Shaping a minibinder for a periplasmic heavy metal sensor

A phenylalanine at the very end of the target chain offers a large aromatic ring to a site otherwise crowded with arginines. The target is a periplasmic heavy metal sensor from Caldithrix sp., possibly just one domain of it, and the binder is a 63-residue miniprotein with two helices.

Target sequence: MRISNSVLKHTGLCCTIILFTLVGTILGQPRRRTLPDSSEIGVMVDTLAANLTLSDSVKSKVNRVYFASFTELKKELGGNRDDFRAMRNIRREITEKREKDTMALLNDKQKKAFTKIIEKRHNQMRERMKERRRQF

Starting binder: DDEELSLSLMRSFPRLAETAEALARAIKRASKSGDKKKKKKVKKEFLRALDKMDDIYEILYGN

Structure prediction before any mutation:
Amino acid sequence: MRISNSVLKHTGLCCTIILFTLVGTILGQPRRRTLPDSSEIGVMVDTLAANLTLSDSVKSKVNRVYFASFTELKKELGGNRDDFRAMRNIRREITEKREKDTMALLNDKQKKAFTKIIEKRHNQMRERMKERRRQF
Amino acid sequence: DDEELSLSLMRSFPRLAETAEALARAIKRASKSGDKKKKKKVKKEFLRALDKMDDIYEILYGN
């Protein structure tokens, strides 16, 4: 792959602008609820079902797991608004349970794919936290 | 409810960031003055502020 000096200069400038805009976007992003509503949960399950090639039967079971999980999370977070560590731990525990319950419904190929999705999300979260700490 | 929680967390984040910046400057001043006891104390407070920011971030954007 060849990149001319002109394209490289514009690409370098664009990467700098994108990085600066990305940082600004993170800091200035519109408020979002911490919990998805019913429609958003449905989209999460539809997306997962497509990515894992779930049967209708398995998808229905995953849908029930996801709705129950976020119902519990909404209840538990409502009771712990003053303790950030406790709230973070609650979110972790409920997410891990949802992932375990979902995993139990999958065949071996689907389990492997789901594990990759989970690992990617975890690594992305860890990297974002590391990047923020570097700003100080 | 959920929107109010999200707003409260988003307000706390920049306040902690300001605190962390002030503590980072205090660490530099303690280093220049050679006050090892102050430096250790301020560094501990700094790391605690960063931990709280990480906790808030995960609550807001966790999987």

All structures and outcomes here come from computation, and none has been measured in an experiment. Each design is built from the baseline, the best design so far, and compared with it. Replacements are always in the binder.

Design 1. What happens when Leu50 to Ile and Ile59 to Trp are made in the second helix? Prediction: the design is far inferior by the score and is dropped. Originally, Leu50 rests against target Arg133 and Phe136, the terminal phenylalanine, while Ile59 sits among target Phe84, Met87 and Arg88. The variant cannot be placed reliably, so its contacts are unknown. Tryptophan may be too bulky here, though either replacement could be responsible.

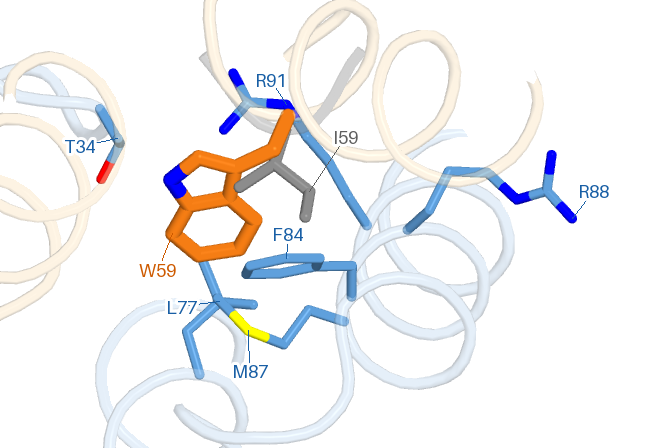
Ile59 to Trp near target Phe84, Met87 and Arg88, with the old side chain gray, the new one orange and target residues blue. The close-ups each come from a single predicted structure, whose polar contacts are dashed; the discussion ignores those that don't recur across predictions.

Design 2. How does the binder fare with Phe13 to Tyr in the first helix and Lys52 to Gln in the second? Prediction: the pair is expected to improve binding, and this becomes the baseline. Lys52 only grazes target Phe84, whereas Gln52 settles against it. Tyr13 touches target Arg132 less than Phe13 does, and binder Ala17 gains contact with target Phe136. Removing a positive charge near so many arginines plausibly helps, but neither replacement is tested alone.

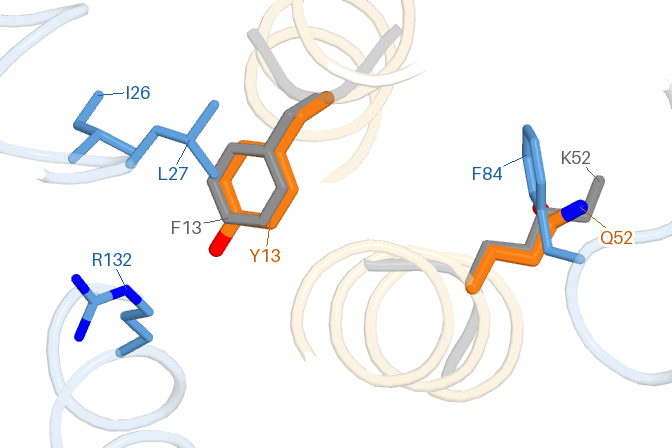
Phe13 to Tyr and Lys52 to Gln, with target Ile26, Leu27, Phe84 and Arg132.

Design 3. What follows from Ser6 to Ala and Glu21 to His in the first helix, with Asn63 to Asp at the binder's tail? Prediction: computed affinity is higher, and all three pass into the new baseline. Asn63 makes only glancing contacts, but Asp63 forms a salt bridge with target Arg121. Ala6 gives up serine's hydrogen bond to the backbone of target Arg31 and lies against Arg32 and Arg33. Position 21 stays on target Phe136, while binder Ile59, Leu60 and Tyr61 pick up target Thr34, Arg31 and Leu27, respectively. Both the charge pair and the added packing may contribute.

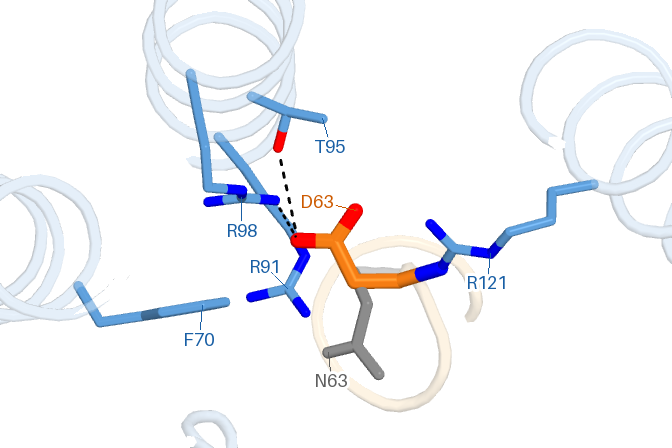
Asn63 to Asp, with target Arg91, Thr95, Arg98 and Arg121.

Design 4. What do Ala17 to Asp, Lys39 to Glu and Ile59 to Thr do together? Prediction: they impair modelled binding, so the baseline stands. Asp17 largely loses alanine's contact with target Phe136, and position 39 has no lasting partner either way. Thr59 keeps target Met87 and hydrogen-bonds to the backbone of Arg88, but loses isoleucine's packing against Thr34 and Phe84. Polar groups seem a poor exchange for nonpolar contact with the two rings.

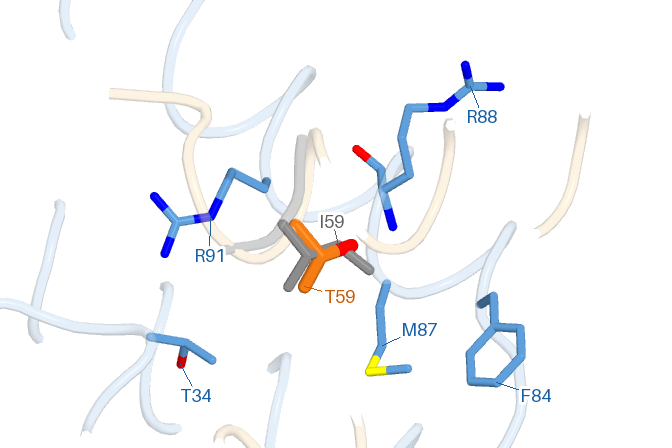
Ile59 to Thr among target Thr34, Phe84, Met87, Arg88 and Arg91.

Design 5. Where do Leu5 to Ile, Ala17 to Asp and Asp51 to Asn lead? Prediction: the design is less likely to bind, by the model, and is set aside. Position 5 moves from target Thr34 and Met87 to Leu77, and Asp17 again only brushes target Phe136. Asn51 holds target Arg133 by a hydrogen bond in place of a salt bridge. Binder Asp2 also loses its hydrogen bonds to target Thr34, so the cost may be spread over several sites.

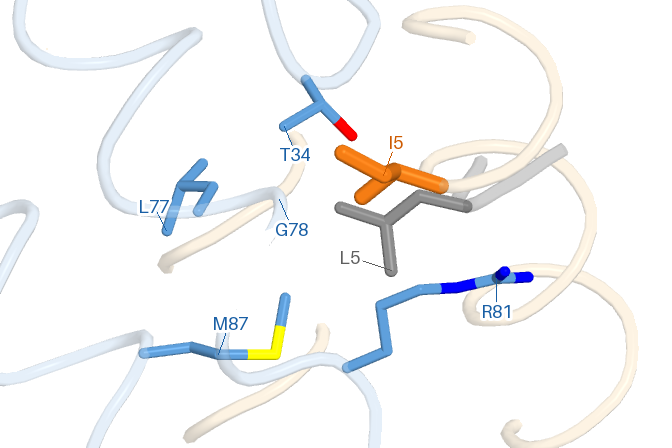
Leu5 to Ile, with target Thr34, Leu77, Arg81 and Met87.

Design 6. What if the start of the chain takes Asp1 to Ser, Asp2 to Met and Glu3 to Arg? Prediction: expected affinity is much lower, and the baseline is kept. Asp1 has no regular partner, but Asp2 hydrogen-bonds to the target loop at Thr34 and Leu35, and Glu3 pairs with target Arg32. None of the new residues holds a contact, and the binder changes position. Methionine cannot reproduce aspartate's hydrogen bonds and arginine might repel the loop, but this design cannot separate those explanations.

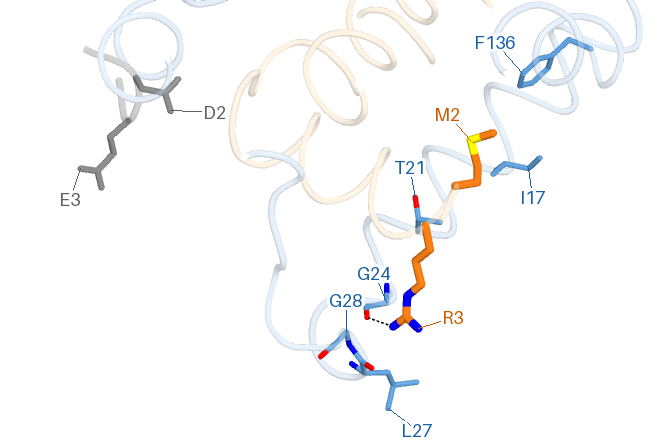
Asp2 to Met and Glu3 to Arg, with target Ile17, Thr21, Leu27 and Phe136.

Design 7. How does the second helix respond to two amides, Asp55 to Gln and Ile59 to Asn? Prediction: the pair is very harmful in the model and is discarded. Asp55 forms salt bridges with target Arg85 and Arg88, and Ile59 covers target Phe84 and Met87. No trustworthy arrangement emerges for the variant. Removing both a charge and a hydrophobic side chain from one patch probably leaves too little to hold it.

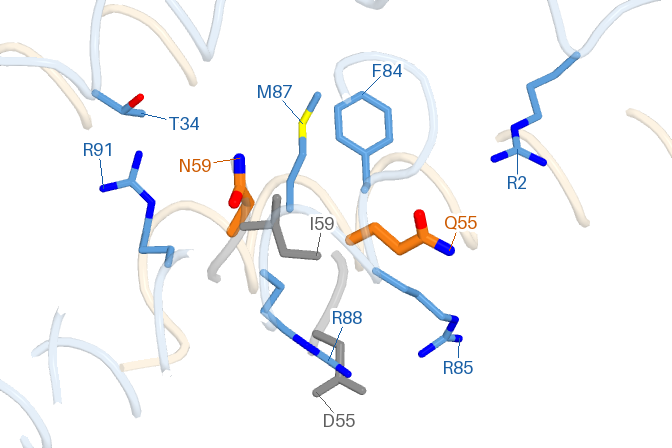
Asp55 to Gln and Ile59 to Asn, with target Phe84, Arg85, Met87 and Arg88.

Design 8. What comes of Tyr13 to Ser, Ala17 to Glu and Leu50 to Tyr? Prediction: by the score, this design is greatly inferior, and it is not kept. In the current baseline Tyr13 lies against target Ile26 and Leu27, contacts that the small serine loses. Glu17 and Tyr50 still meet target Phe136, but binder Phe46 leaves that ring, and binder Met10 leaves target Leu27 and Pro30. Lost hydrophobic cover and crowding around the ring are both plausible causes.

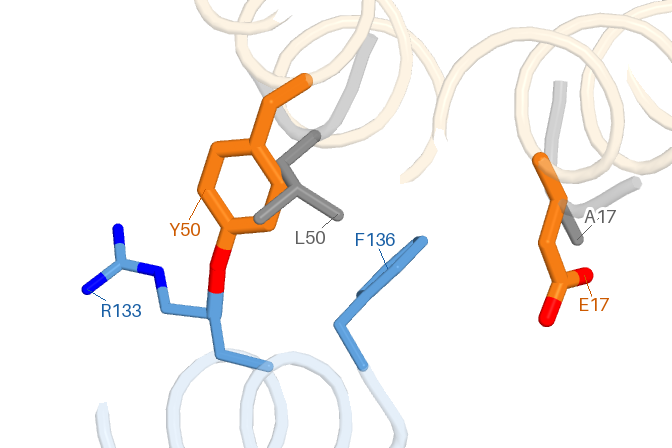
Leu50 to Tyr and Ala17 to Glu beside target Arg133 and Phe136.

Design 9. How do three conservative replacements, Leu9 to Ile, Met53 to Leu and Glu58 to Asp, compare? Prediction: they are expected to impair binding severely, and the baseline remains. Position 9 trades target Phe84 for Met87, while position 53 stays on target Phe136. Asp58 keeps the salt bridge to target Arg92 and adds one to Arg91, but binder Asp2 loses its hydrogen bonds to target Thr34. Small changes of shape may disturb the fit at a distance, though the contacts do not fully explain so large a drop.

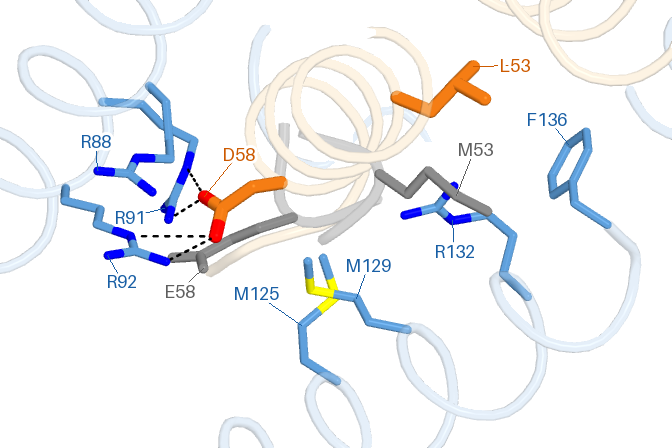
Glu58 to Asp and Met53 to Leu, with target Arg88, Arg91, Arg92 and Phe136.

Design 10. What is the effect of Tyr13 to Ala, Ala17 to Tyr and Leu50 to Arg? Prediction: the model finds this design far less likely to bind, and it is abandoned. Ala13 lacks tyrosine's contacts with target Ile26 and Leu27, and as the binder moves, position 17 goes from target Phe136 to Gly12. Arg50 also leaves target Phe136 and puts a positive charge beside Arg133. Repulsion and altered side-chain sizes could each displace the binder.

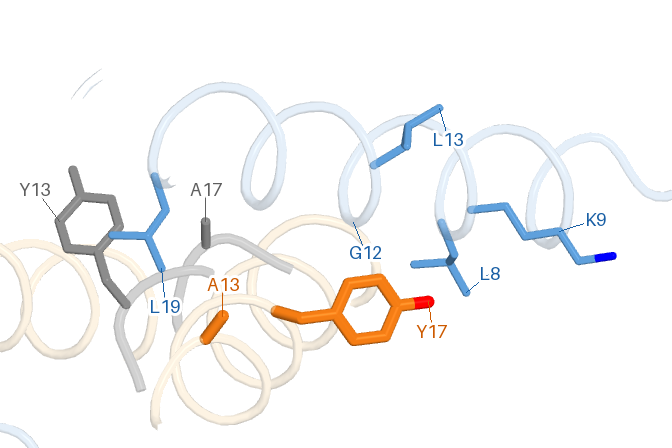
Ala17 to Tyr and Tyr13 to Ala, with target Gly12, Leu13 and Leu19.

Design 11. What about Asp1 to Ser and Glu3 to Arg, with Asp2 left in place? Prediction: the pair is harmless in the model but offers no gain, so the baseline is unchanged. Arg3 loses glutamate's salt bridge to target Arg32, and the backbone of Ser1 hydrogen-bonds to target Arg81. Design 6 differs only by Asp2 to Met, which ties its large loss to that replacement in this background, probably through the missing hydrogen bonds to the loop.

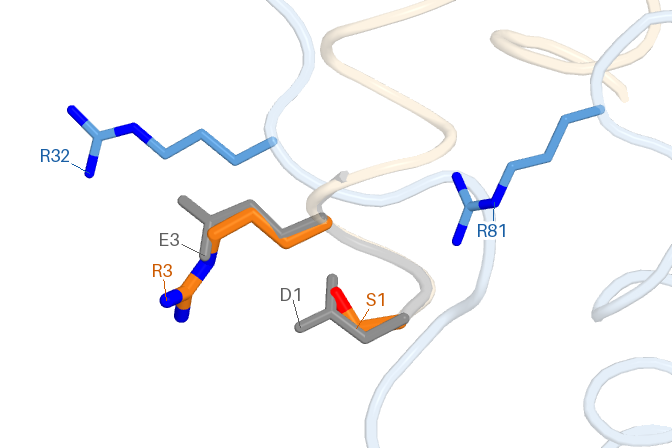
Glu3 to Arg and Asp1 to Ser, with target Arg32 and Arg81.

Design 12. How do Tyr13 to Met and Glu58 to Gln perform? Prediction: modelled affinity is lower, and neither is carried forward. Although hydrophobic, Met13 does not take over the ring's contacts with target Ile26 and Leu27. Gln58 touches target Arg88 and Met129 but cannot keep the salt bridge to Arg92, and binder Asp2 loses its bonds to target Thr34. The ring, the charge or both may matter.

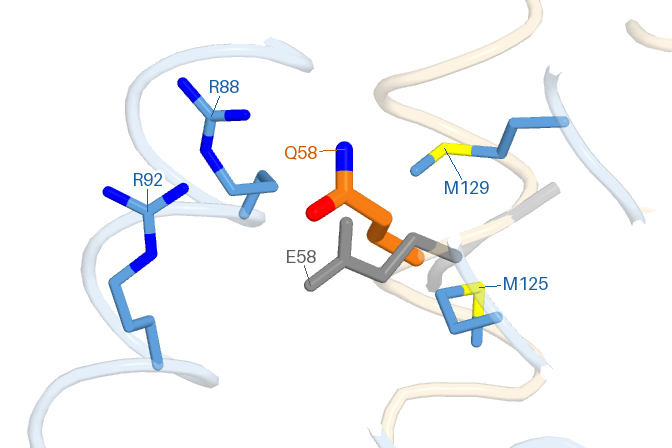
Glu58 to Gln, with target Arg88, Arg92, Met125 and Met129.

Design 13. What results from Leu9 to Val, Asp55 to Ser and Asp63 to Glu? Prediction: the combination is computed to be harmful, and the baseline holds. Val9 still reaches target Phe84, but Ser55 forfeits the salt bridges to target Arg85 and Arg88. Glu63 keeps the pairing with target Arg121 while approaching the like charge of target Glu99, and binder Asp51 loses its bridge to target Arg133. Poorer charge matching is a reasonable reading.

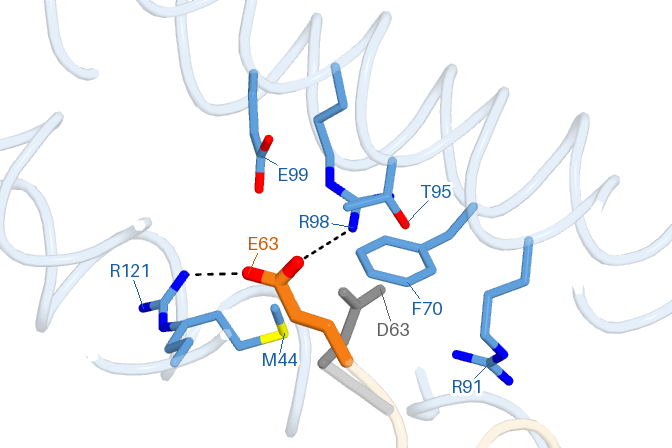
Asp63 to Glu, with target Arg98, Glu99 and Arg121.

Design 14. What happens with Ile59 to Val and Tyr61 to Phe at the end of the second helix? Prediction: expected affinity is about the same, and the baseline stays. Val59 loses target Phe84 but retains Thr34, Met87 and Arg88, and its backbone bonds to target Arg91. Phe61 remains against target Gln29 and Arg31, without tyrosine's Leu27 contact or its hydrogen bond to the Gln29 backbone. A branched nonpolar residue and an aromatic ring appear sufficient here.

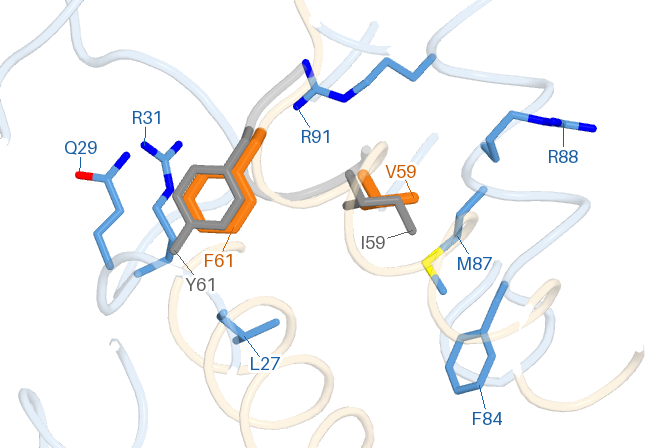
Ile59 to Val and Tyr61 to Phe, with target Gln29, Arg31, Phe84 and Met87.

Design 15. How does the interface take two added aromatic residues, Ile56 to Phe and Leu60 to Trp? Prediction: computed affinity falls sharply, and both are rejected. Position 56 touches target Phe84 before and after. Trp60 meets target Pro30, Arg32 and Thr34, replacing leucine's packing and backbone hydrogen bond with Arg31. Binder Asp2 is loosened from target Thr34, suggesting that the extra bulk disturbs the fit against the loop.

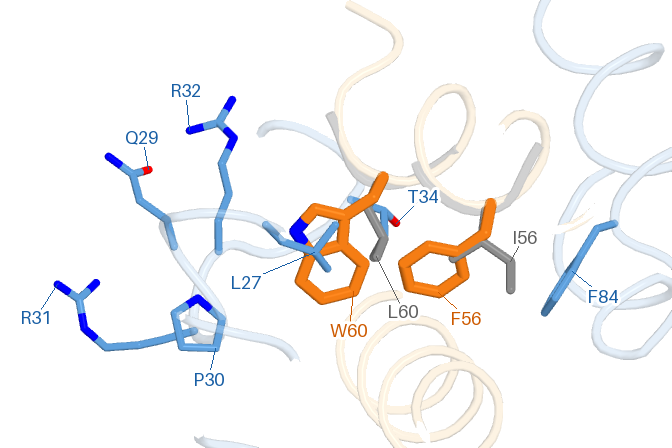
Leu60 to Trp and Ile56 to Phe, with target Pro30, Arg31, Arg32, Thr34 and Phe84.

Design 16. What do Glu58 to Trp and Asp63 to Gln bring? Prediction: the design is inferior by the score and is not adopted. Trp58 spreads over target Arg88, Met125 and Met129, but the salt bridge to Arg92 is gone. Gln63 only skims target Arg121, which aspartate holds in a salt bridge. The new packing apparently does not repay the lost charge pairs.

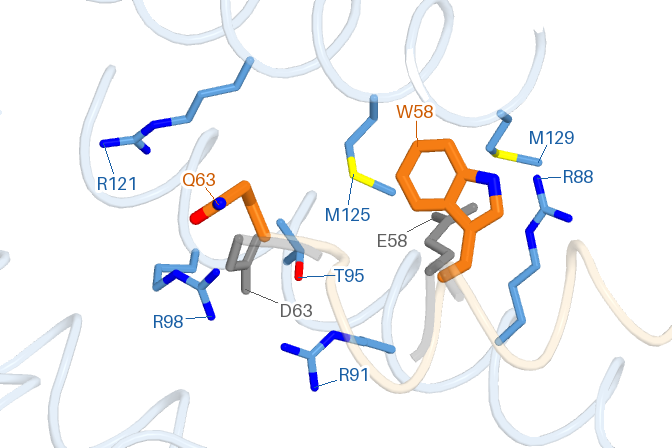
Glu58 to Trp and Asp63 to Gln, with target Arg88, Arg121, Met125 and Met129.

The best design overall is design 3, far superior to the start by the score and with a confidently predicted interface. It carries Ser6 to Ala, Phe13 to Tyr, Glu21 to His, Lys52 to Gln and Asn63 to Asp.

Final binder: DDEELALSLMRSYPRLAETAHALARAIKRASKSGDKKKKKKVKKEFLRALDQMDDIYEILYGD

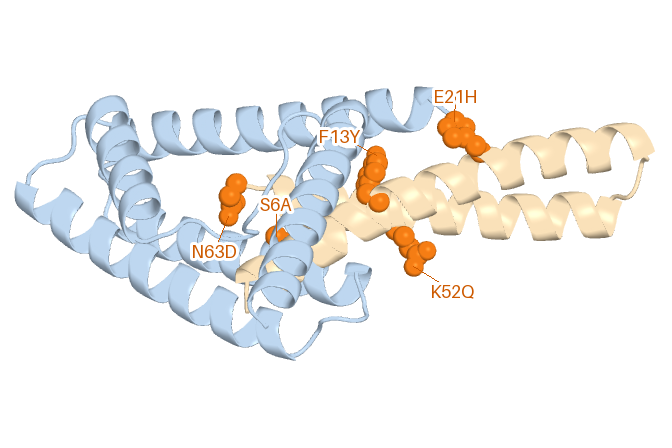
The whole final complex, target pale blue and binder pale orange, with side chains that differ from the start as orange spheres.

What does this target want from a binder? The predictions favor acidic residues around a hydrophobic face. The clearest case is binder Asp2, which hydrogen-bonds to the target loop at Thr34 and Leu35. The other preferences are inferred from grouped replacements, beginning with binder Asp51 facing target Arg133, Asp55 facing Arg85 and Arg88, Glu58 facing Arg92, and Asp63 facing Arg121.

For packing, the predictions favor isoleucine or valine at binder position 59 beside target Met87, and an aromatic ring at 13 near target Ile26 and Leu27. They also favor keeping binder Leu9, Gln52 and Ile56 against target Phe84, and a small Ala17 with Leu50 around target Phe136. Binder positions 1 and 3 look tolerant, as does losing the hydroxyl at 61. The predicted liabilities are neutralizing the key acids, polar residues at 59, acidic or large ones at 17, a positive charge at 50, and bulky aromatics at 50, 56, 59 or 60.